Designing a minibinder against a Microbacterium DNA topoisomerase

The target is an ATP-hydrolyzing DNA topoisomerase from Microbacterium, and the sequence used here may be a single domain of it.

Target sequence: MSDLLDSLRMRREILLAYVTVLDRAEELLRVCAAAIGEATEARLAVEDTFGLSPVAADAVLALQVRRFTPTSLEQIRQELVDVDRQLVEAEIA

The site is almost entirely helical, mixing nonpolar side chains with charged and polar ones. A 65-residue minibinder meets it with its first helix, its third helix and the loop leading into the third.

Starting binder: SAERAEYEETLRKLENFLRDLEETRAGRRAGDPAAAAVPISDPVLEMLIPTAKDLIGIYRRRLAQ

Backbone model:
């Protein structure tokens, strides 16, 4: 019944995470380089540094950075605005 | 456990997310006007499908342990 809302929220979480960390890409690299040991430590550091949920931090750590150009990041920002509008409309309905 | 229940909830949401994305892509390839009307651009759609697959793999491995 709420599958559309869940899908919109998931899209928002991932896109927002990407915009947030790619705006501060040097900090992401430092956080990841400083994480010693297991992937759980890197995820927790990313969560804490960027204020991300666990699934959003997992998405960031799975990110293939070379796929993101300045044009791609701009398009992600526009999609994020549109997703926010869709969520407002769905919650009013 | 609470952690395991959270992983299961996240996995279900990710599976629904991927299904919605793949249905949109398949519909656009088939020329379905309903899929064309979904408000997501093709570049973002093609970026999110592999992202969702990667995340599903992560959560499935966590639940198998």
């Amino acid at each position: 019944m709420s599958d559309l809302l869940d899908s919109l929220r998931m899209r928002r979480e991932i896109l927002l995470a990407y915009v947030t960390v790619l705006d501060r890409a040097e900090e992401l690299l430092r956080v990841c380089a400083a994480a010693i040991g297991e992937a759980t430590e890197a995820r927790l550091a990313v969560e804490d540094t960027f204020g991300l949920s666990p699934v959003a931090a997992d998405a960031v750590l799975a990110l293939q950075v070379r796929r993101f150009t300045p044009t791609s990041l701009e398009q992600i920002r526009q999609e994020l605005v549109d997703v926010d509008r869709q969520l407002v409309e769905a919650e009013i309905a | 456990s609470a952690e395991r229940a959270e992983y299961e909830e996240t996995l279900r949401k990710l599976e629904n997310f991927l299904r919605d994305l793949e249905e949109t892509r398949a519909g656009r390839r088939a020329g379905d006007p309903a899929a064309a009307a979904v408000p997501i651009s093709d570049p973002v759609l093609e970026m999110l499908i592999p992202t969702a697959k990667d995340l599903i793999g992560i959560y499935r491995r966590r639940l198998a342990q």

Nothing here is measured: the structures and the effects on binding are all computed predictions. Each mutant carries swaps chosen by a script and is compared with the parent sequence, meaning the best design up to that point. Target residues are always identified as such, and all others belong to the binder.

1. Does P43D improve binding, or is it a liability? It improves predicted binding greatly. Pro43, early in the third helix, rests against target Gln75, whereas aspartate only grazes it. Elsewhere, Asn16 gains a hydrogen bond to the backbone of target Asp3, Asp20 settles against target Ser7, and Leu48 loses touch with target Ile14. The local contacts don't explain so large a gain, though a negative charge may suit a region that includes target Arg66 and Arg67. This mutant becomes the parent sequence.

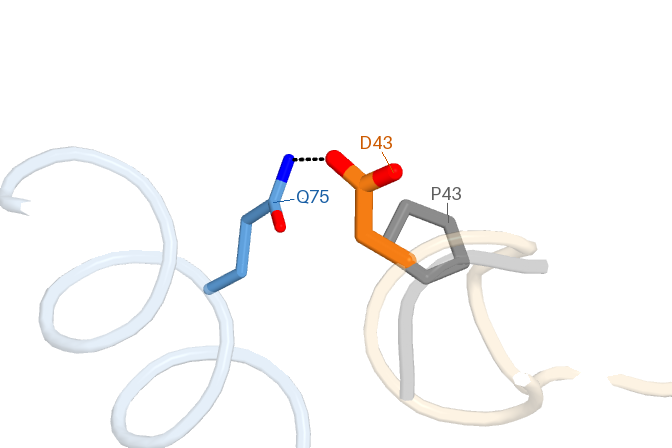
P43D beside target Gln75, with the old side chain in gray, the new one in orange and target residues in blue. The close-ups each come from a single predicted structure, whose polar contacts are dashed; the text follows the consensus of the predictions, so the two can differ.

2. What happens to binding with K13Q/F17V? Predicted binding falls sharply, and the mutant has no reliable placement on the target. In the parent's first helix, Lys13 only brushes target Met10, but Phe17 lies across target Ser7, Met10, Arg11 and Ile14. Trading that broad ring for a small valine is the likelier cause, although the two swaps are not separated here.

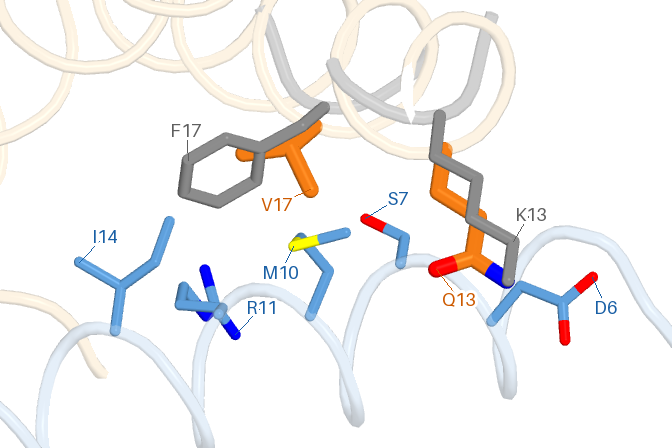
K13Q/F17V with target Asp6, Ser7, Met10, Arg11 and Ile14.

3. Is it true that V44I leaves binding unaffected? No, binding is predicted to rise. Val44, in the third helix, touches target Leu15 and Glu79. Isoleucine keeps the glutamate contact and exchanges the leucine for target Gln75 and Ile76. Its extra carbon may fit better against this target helix, enough to outweigh the loss of Ser41's hydrogen bonds to target Glu79. The swap is carried forward.

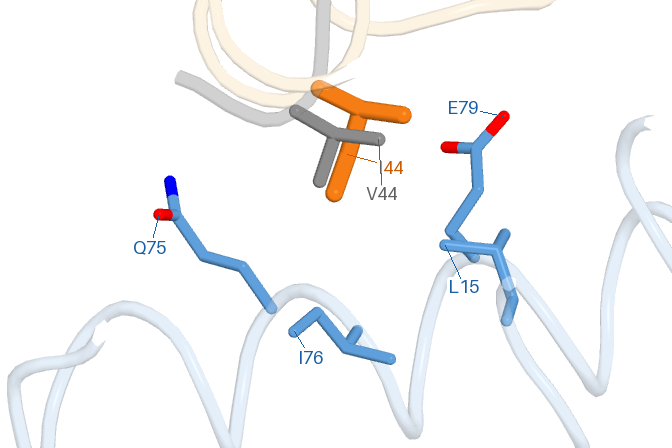
V44I among target Leu15, Gln75, Ile76 and Glu79.

4. Is M47D/D54Y a help or a hindrance? It helps predicted binding. In the parent's third helix, Met47 lies against target Phe68 and Ile76, and Asp54 forms a salt bridge with target Arg67. In the mutant, Asp47 takes over that bridge while Tyr54 rests on target Ala62. Asp43 also pairs with target Arg66 and Ser41 regains its bonds to target Glu79, though a few contacts go, including Pro39's backbone bond to target Arg11. Gathering acids near the arginines while adding a ring farther along plausibly helps, but neither swap can take the credit alone. Both join the parent sequence.

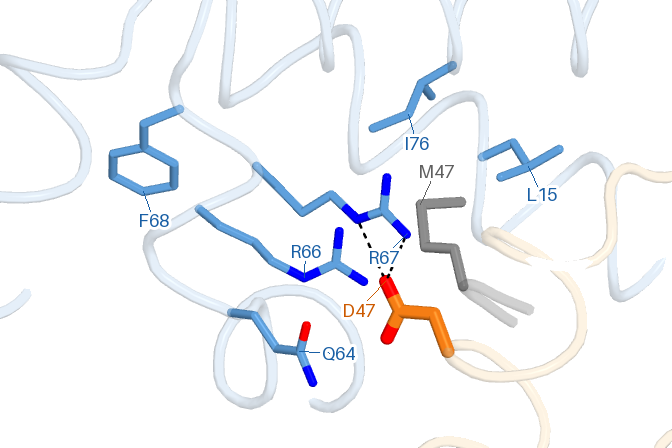
M47D with nearby target residues, including Arg66, Arg67, Phe68 and Ile76.

5. If E23Q goes in, what happens to binding? Predicted binding stays put. Neither glutamate nor glutamine at this first-helix position makes a lasting contact with the target, which probably explains why the charge matters little. A salt bridge appears between Arg12 and target Asp6 without evident benefit, and the parent sequence stands.

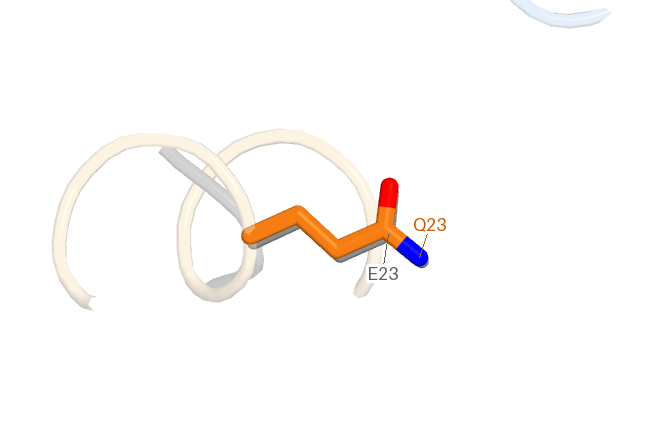
E23Q, with no target residue close enough to be drawn.

6. Would N16V leave binding as it is? Yes, it is essentially unaffected in the prediction. Asn16, in the first helix, touches target Asp3 and hydrogen bonds to its backbone. Valine keeps the touch but loses the bond, while Arg19 picks up a salt bridge to the same aspartate. The bond seems either dispensable or compensated for. The swap is not kept.

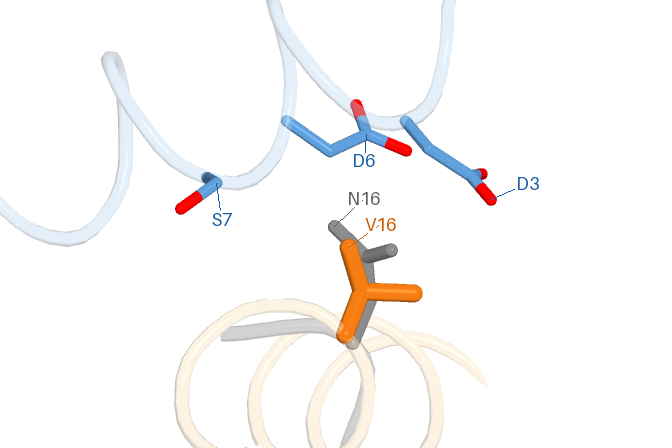
N16V near target Asp3, Asp6 and Ser7.

7. Does N16S/R62E strengthen binding or weaken it? It weakens predicted binding severely. Serine preserves Asn16's hydrogen bond to the backbone of target Asp3. Near the end of the third helix, however, Arg62 loses its salt bridge with target Asp58, and the glutamate finds no steady partner, even with target Arg43 in the vicinity. Asp43's bond to target Gln75 goes too. Since position 16 tolerates valine, the charge reversal is the stronger suspect, though it is not tested alone.

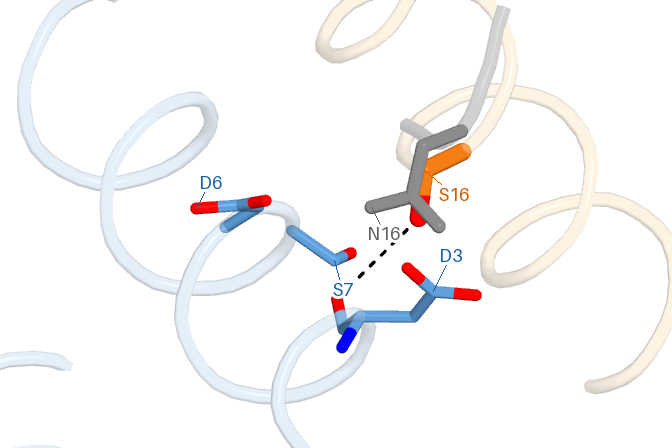
N16S near target Asp3, Asp6 and Ser7.

8. How does binding respond to D47E/Y59Q? It is predicted to hold about level. The longer Glu47 keeps the bridge to target Arg67, adds one to target Arg66 and hydrogen bonds to target Tyr18. Farther along the third helix, Tyr59 touches target Val55 and bonds to its backbone, and glutamine does neither. A gain may be cancelling a loss, or both may be minor. The parent sequence is unchanged.

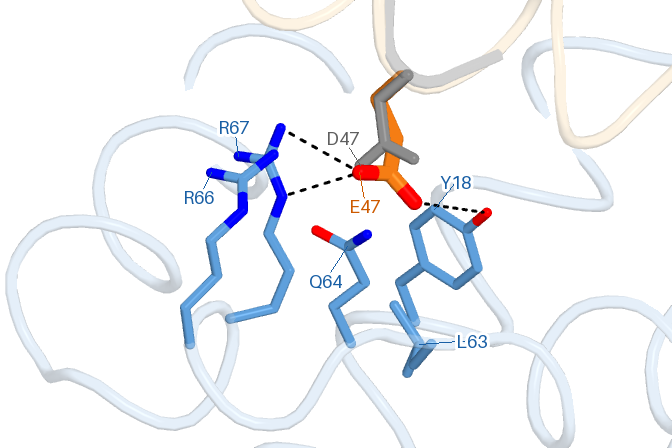
D47E with target Tyr18, Leu63, Gln64, Arg66 and Arg67.

9. Is it true that L55Y/I58V makes no difference? No, modelled binding drops steeply, and no dependable bound arrangement emerges. In the parent's third helix, Leu55 sits against target Asp58 and Ala59, and Ile58 leans on that same aspartate. Tyrosine may be too bulky for such a close approach between helices, while valine offers less surface. Either or both could be responsible.

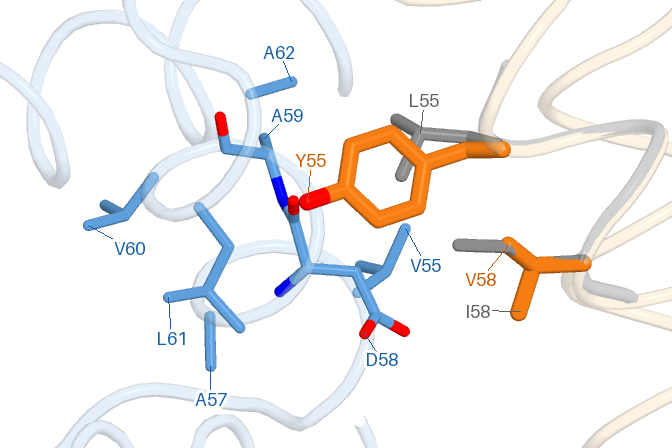
L55Y/I58V laid onto the parent's pose, near target Val55, Asp58, Ala59 and Ala62.

10. Is F17H/S41A an improvement or a liability? It is a large predicted liability. Histidine retains Phe17's contacts with target Met10 and Arg11 but not those with target Ser7 and Ile14. In the loop, alanine keeps the backbone bond to target Glu79 but lacks the hydroxyl that Ser41 offers to target Gln75 and Glu79. A smaller, more polar ring and the missing hydrogen bonds could each contribute.

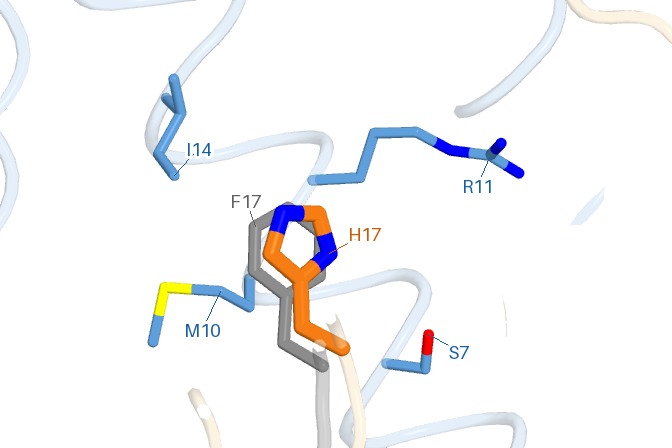
F17H with target Ser7, Met10, Arg11 and Ile14.

11. What does introducing D47M/Y54T do to binding? Computed binding decreases a great deal. Methionine lies against target Tyr18 and Ile76 in place of Asp47's bridge to target Arg67, and threonine scarcely reaches target Ala62, where Tyr54 rests. Asp43's bridge to target Arg66 and Ser41's bonds to target Glu79 vanish as well. This undoes much of what M47D/D54Y brings, and the new nonpolar contacts apparently cannot make up for it.

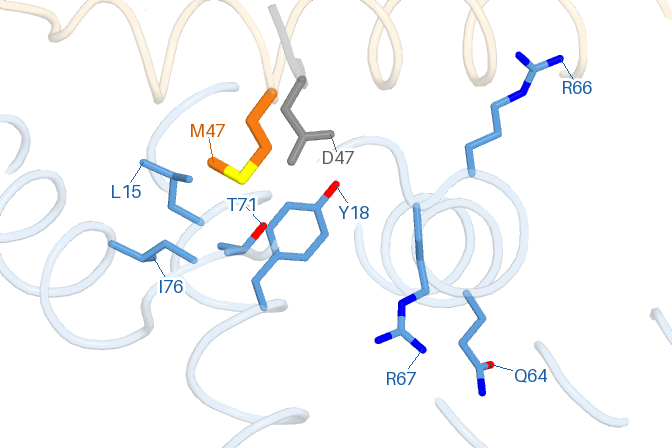
D47M with nearby target residues, including Tyr18, Arg66, Arg67 and Ile76.

12. Can I58L go in without affecting binding? Yes, the prediction is about the same. Leucine leans on target Asp58 just as isoleucine does, suggesting that either shape of this nonpolar side chain will serve. Tyr59 gains a hydrogen bond to that aspartate, and Arg62 no longer rests against target Arg43. The parent sequence keeps Ile58.

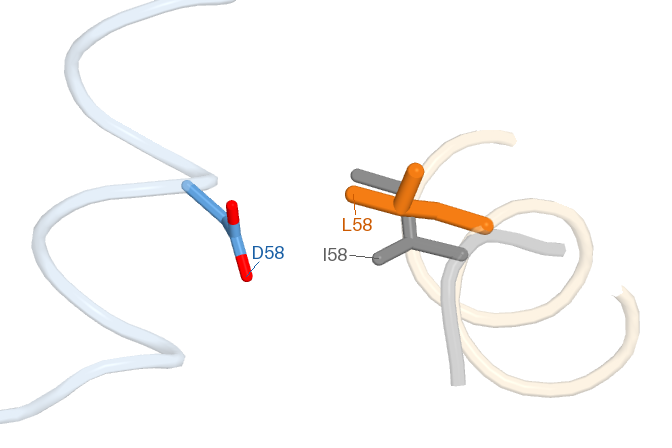
I58L beside target Asp58.

13. Does L48V help binding or harm it? It does major harm to predicted binding, leaving the binder without a trustworthy position on the target. Leu48, in the third helix, lies against target Arg11, which Phe17 and Ile40 also touch. Valine is shorter and less favorable in a helix, so it may leave a gap in this cluster or unsettle the helix itself.

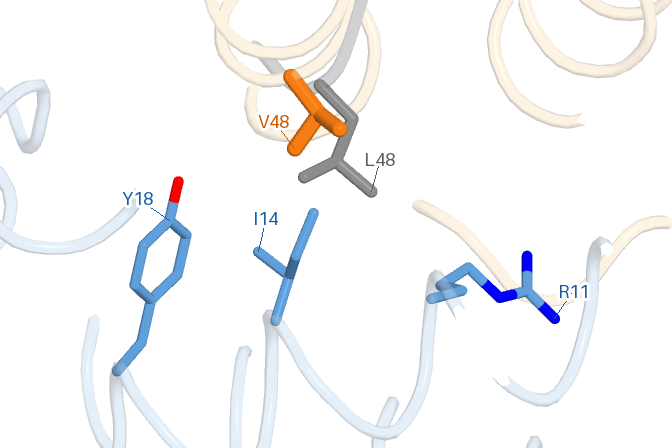
L48V with target Arg11, Ile14 and Tyr18.

14. What becomes of binding with F17T? It is predicted to fall a long way. Threonine touches only target Met10, giving up the ring's contacts with target Ser7, Arg11 and Ile14. New salt bridges from Arg12 to target Asp6 and from Arg19 to target Asp3 do not rescue it. This single swap isolates position 17 and suggests that a small polar side chain cannot cover the patch.

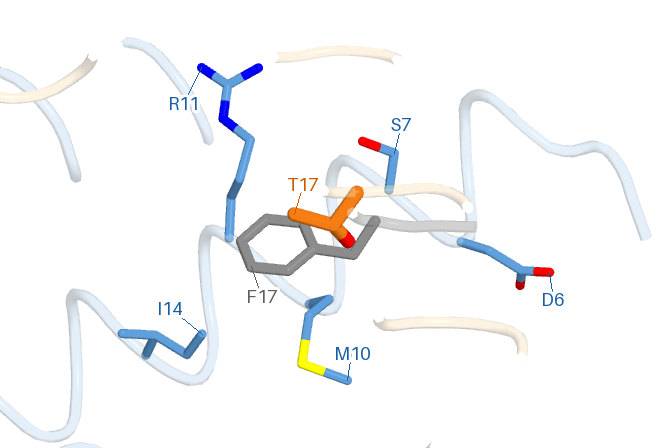
F17T with target Asp6, Ser7, Met10, Arg11 and Ile14.

15. Is binding indifferent to F17I/R62D? No, it is expected to drop heavily, and no convincing complex is predicted. The mutant removes both the ring that lies over target Met10 and Ile14 and the positive charge that pairs with target Asp58, putting an acid near an acid. Both losses echo earlier mutants, but their shares cannot be separated.

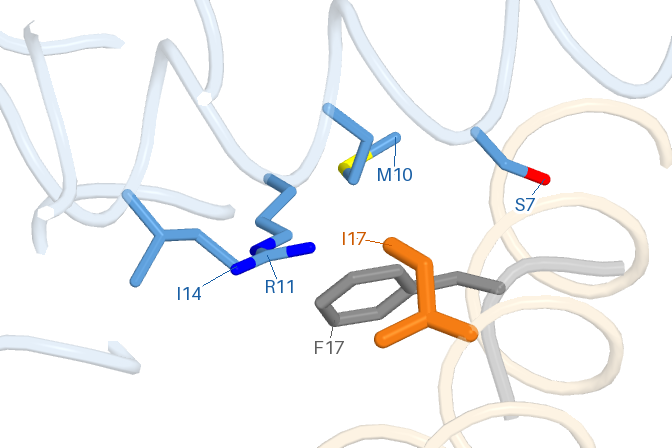
F17I with target Ser7, Met10, Arg11 and Ile14.

16. Does F17L improve binding, or does it cost something? It carries a large predicted cost. Leucine reaches target Met10 and Arg11 but misses target Ser7 and Ile14, and neighboring Asn16 loses its bond to the backbone of target Asp3. Being nonpolar is apparently not enough here: the patch seems to need the breadth of the phenyl ring.

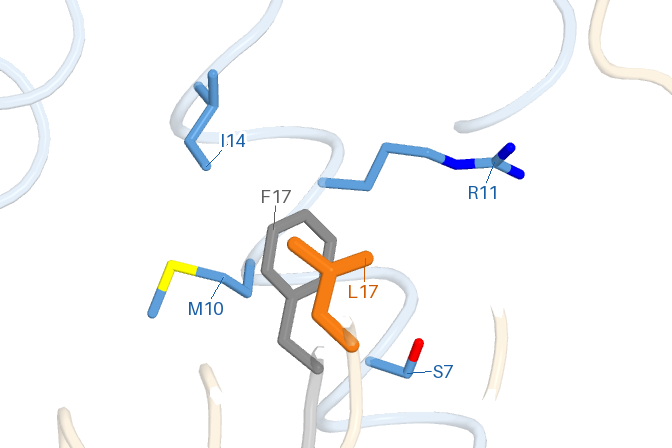
F17L with target Ser7, Met10, Arg11 and Ile14.

17. Where does binding go with S41E? It stays roughly where it is in the prediction. Glutamate gives up serine's side-chain hydrogen bonds and brings a like charge near target Glu79, yet it rests against that residue and keeps the backbone bond to it. Pro39 adds a backbone bond to target Gln86. The loop may depend more on its main chain than on this side chain. The swap is not adopted.

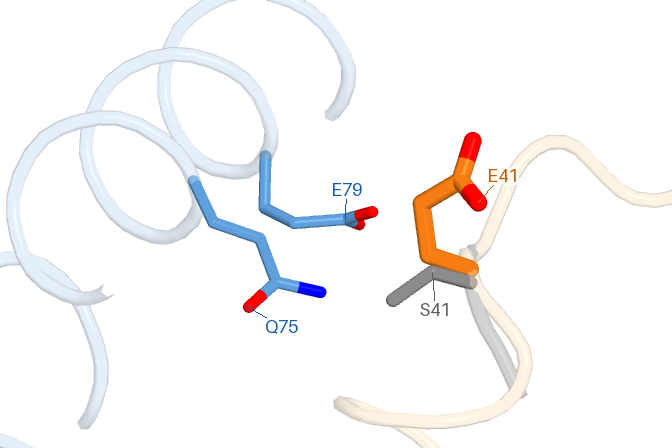
S41E beside target Gln75 and Glu79.

18. Is it true that I44H leaves binding untouched? No, predicted binding plunges, and the mutant cannot be placed on the target with any certainty. Ile44 nestles against target Gln75 and Glu79. Valine and isoleucine are both accommodated here, so histidine's wider, polar ring probably fits poorly in a space suited to branched nonpolar groups.

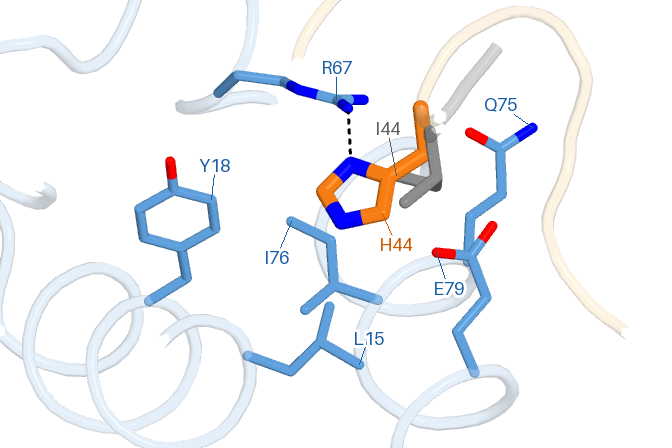
I44H with nearby target residues, including Leu15, Gln75, Ile76 and Glu79.

19. Is T10W/I58N an asset or a liability? It is a liability for predicted binding. In the first helix, tryptophan keeps Thr10's contact with target Val55 and adds target Met10, while asparagine hardly meets target Asp58, on which Ile58 leans. Tyr59 also loses its bond to the backbone of target Val55. Crowding by the tryptophan or lost nonpolar surface at position 58 could explain the decline.

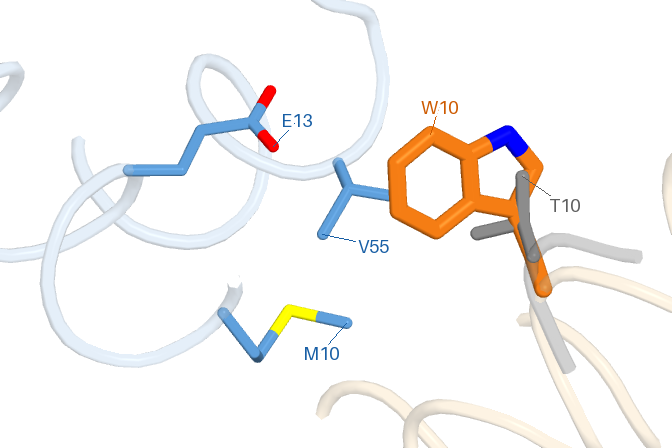
T10W with target Met10, Glu13 and Val55.

The best design overall is the fourth mutant, which carries P43D/V44I/M47D/D54Y. It is predicted to bind far better than the starting design, and its interface is modelled with confidence.

Final binder: SAERAEYEETLRKLENFLRDLEETRAGRRAGDPAAAAVPISDDILEDLIPTAKYLIGIYRRRLAQ

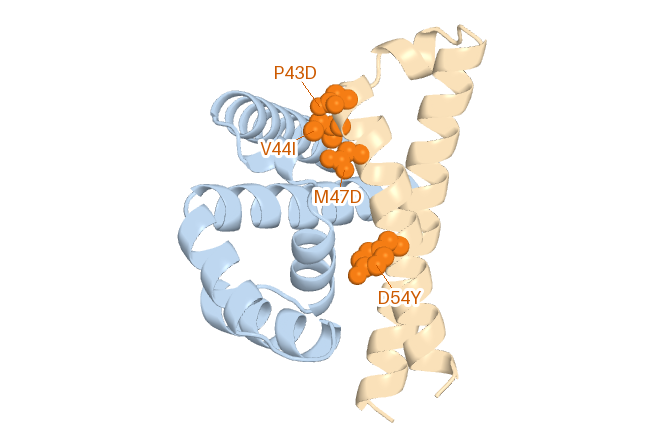
The whole final complex, with the target in pale blue, the binder in pale orange and the side chains of P43D/V44I/M47D/D54Y as orange spheres.

So what does this target want from a binder? The predictions favor closely fitted nonpolar side chains: phenylalanine at 17 across target Ser7, Met10, Arg11 and Ile14, leucine at 48 against target Arg11, and isoleucine at 44 beside target Gln75 and Glu79. They also favor aspartate at 43, which in the final design pairs with target Arg66 and Arg67. On the weaker evidence of paired swaps, they favor an acid at 47 facing those arginines, tyrosine at 54 over target Ala62, and leucine at 55 and arginine at 62 beside target Asp58.

There is some latitude at positions 16, 23 and 41, and position 58 accepts leucine as well as isoleucine. The predictions argue against smaller side chains at 17 or 48 and histidine at 44, and more tentatively against a bulky ring at 55, a polar residue at 58 or an acid at 62. Extra salt bridges at the edge of the site do not appear to make up for lost packing around Phe17.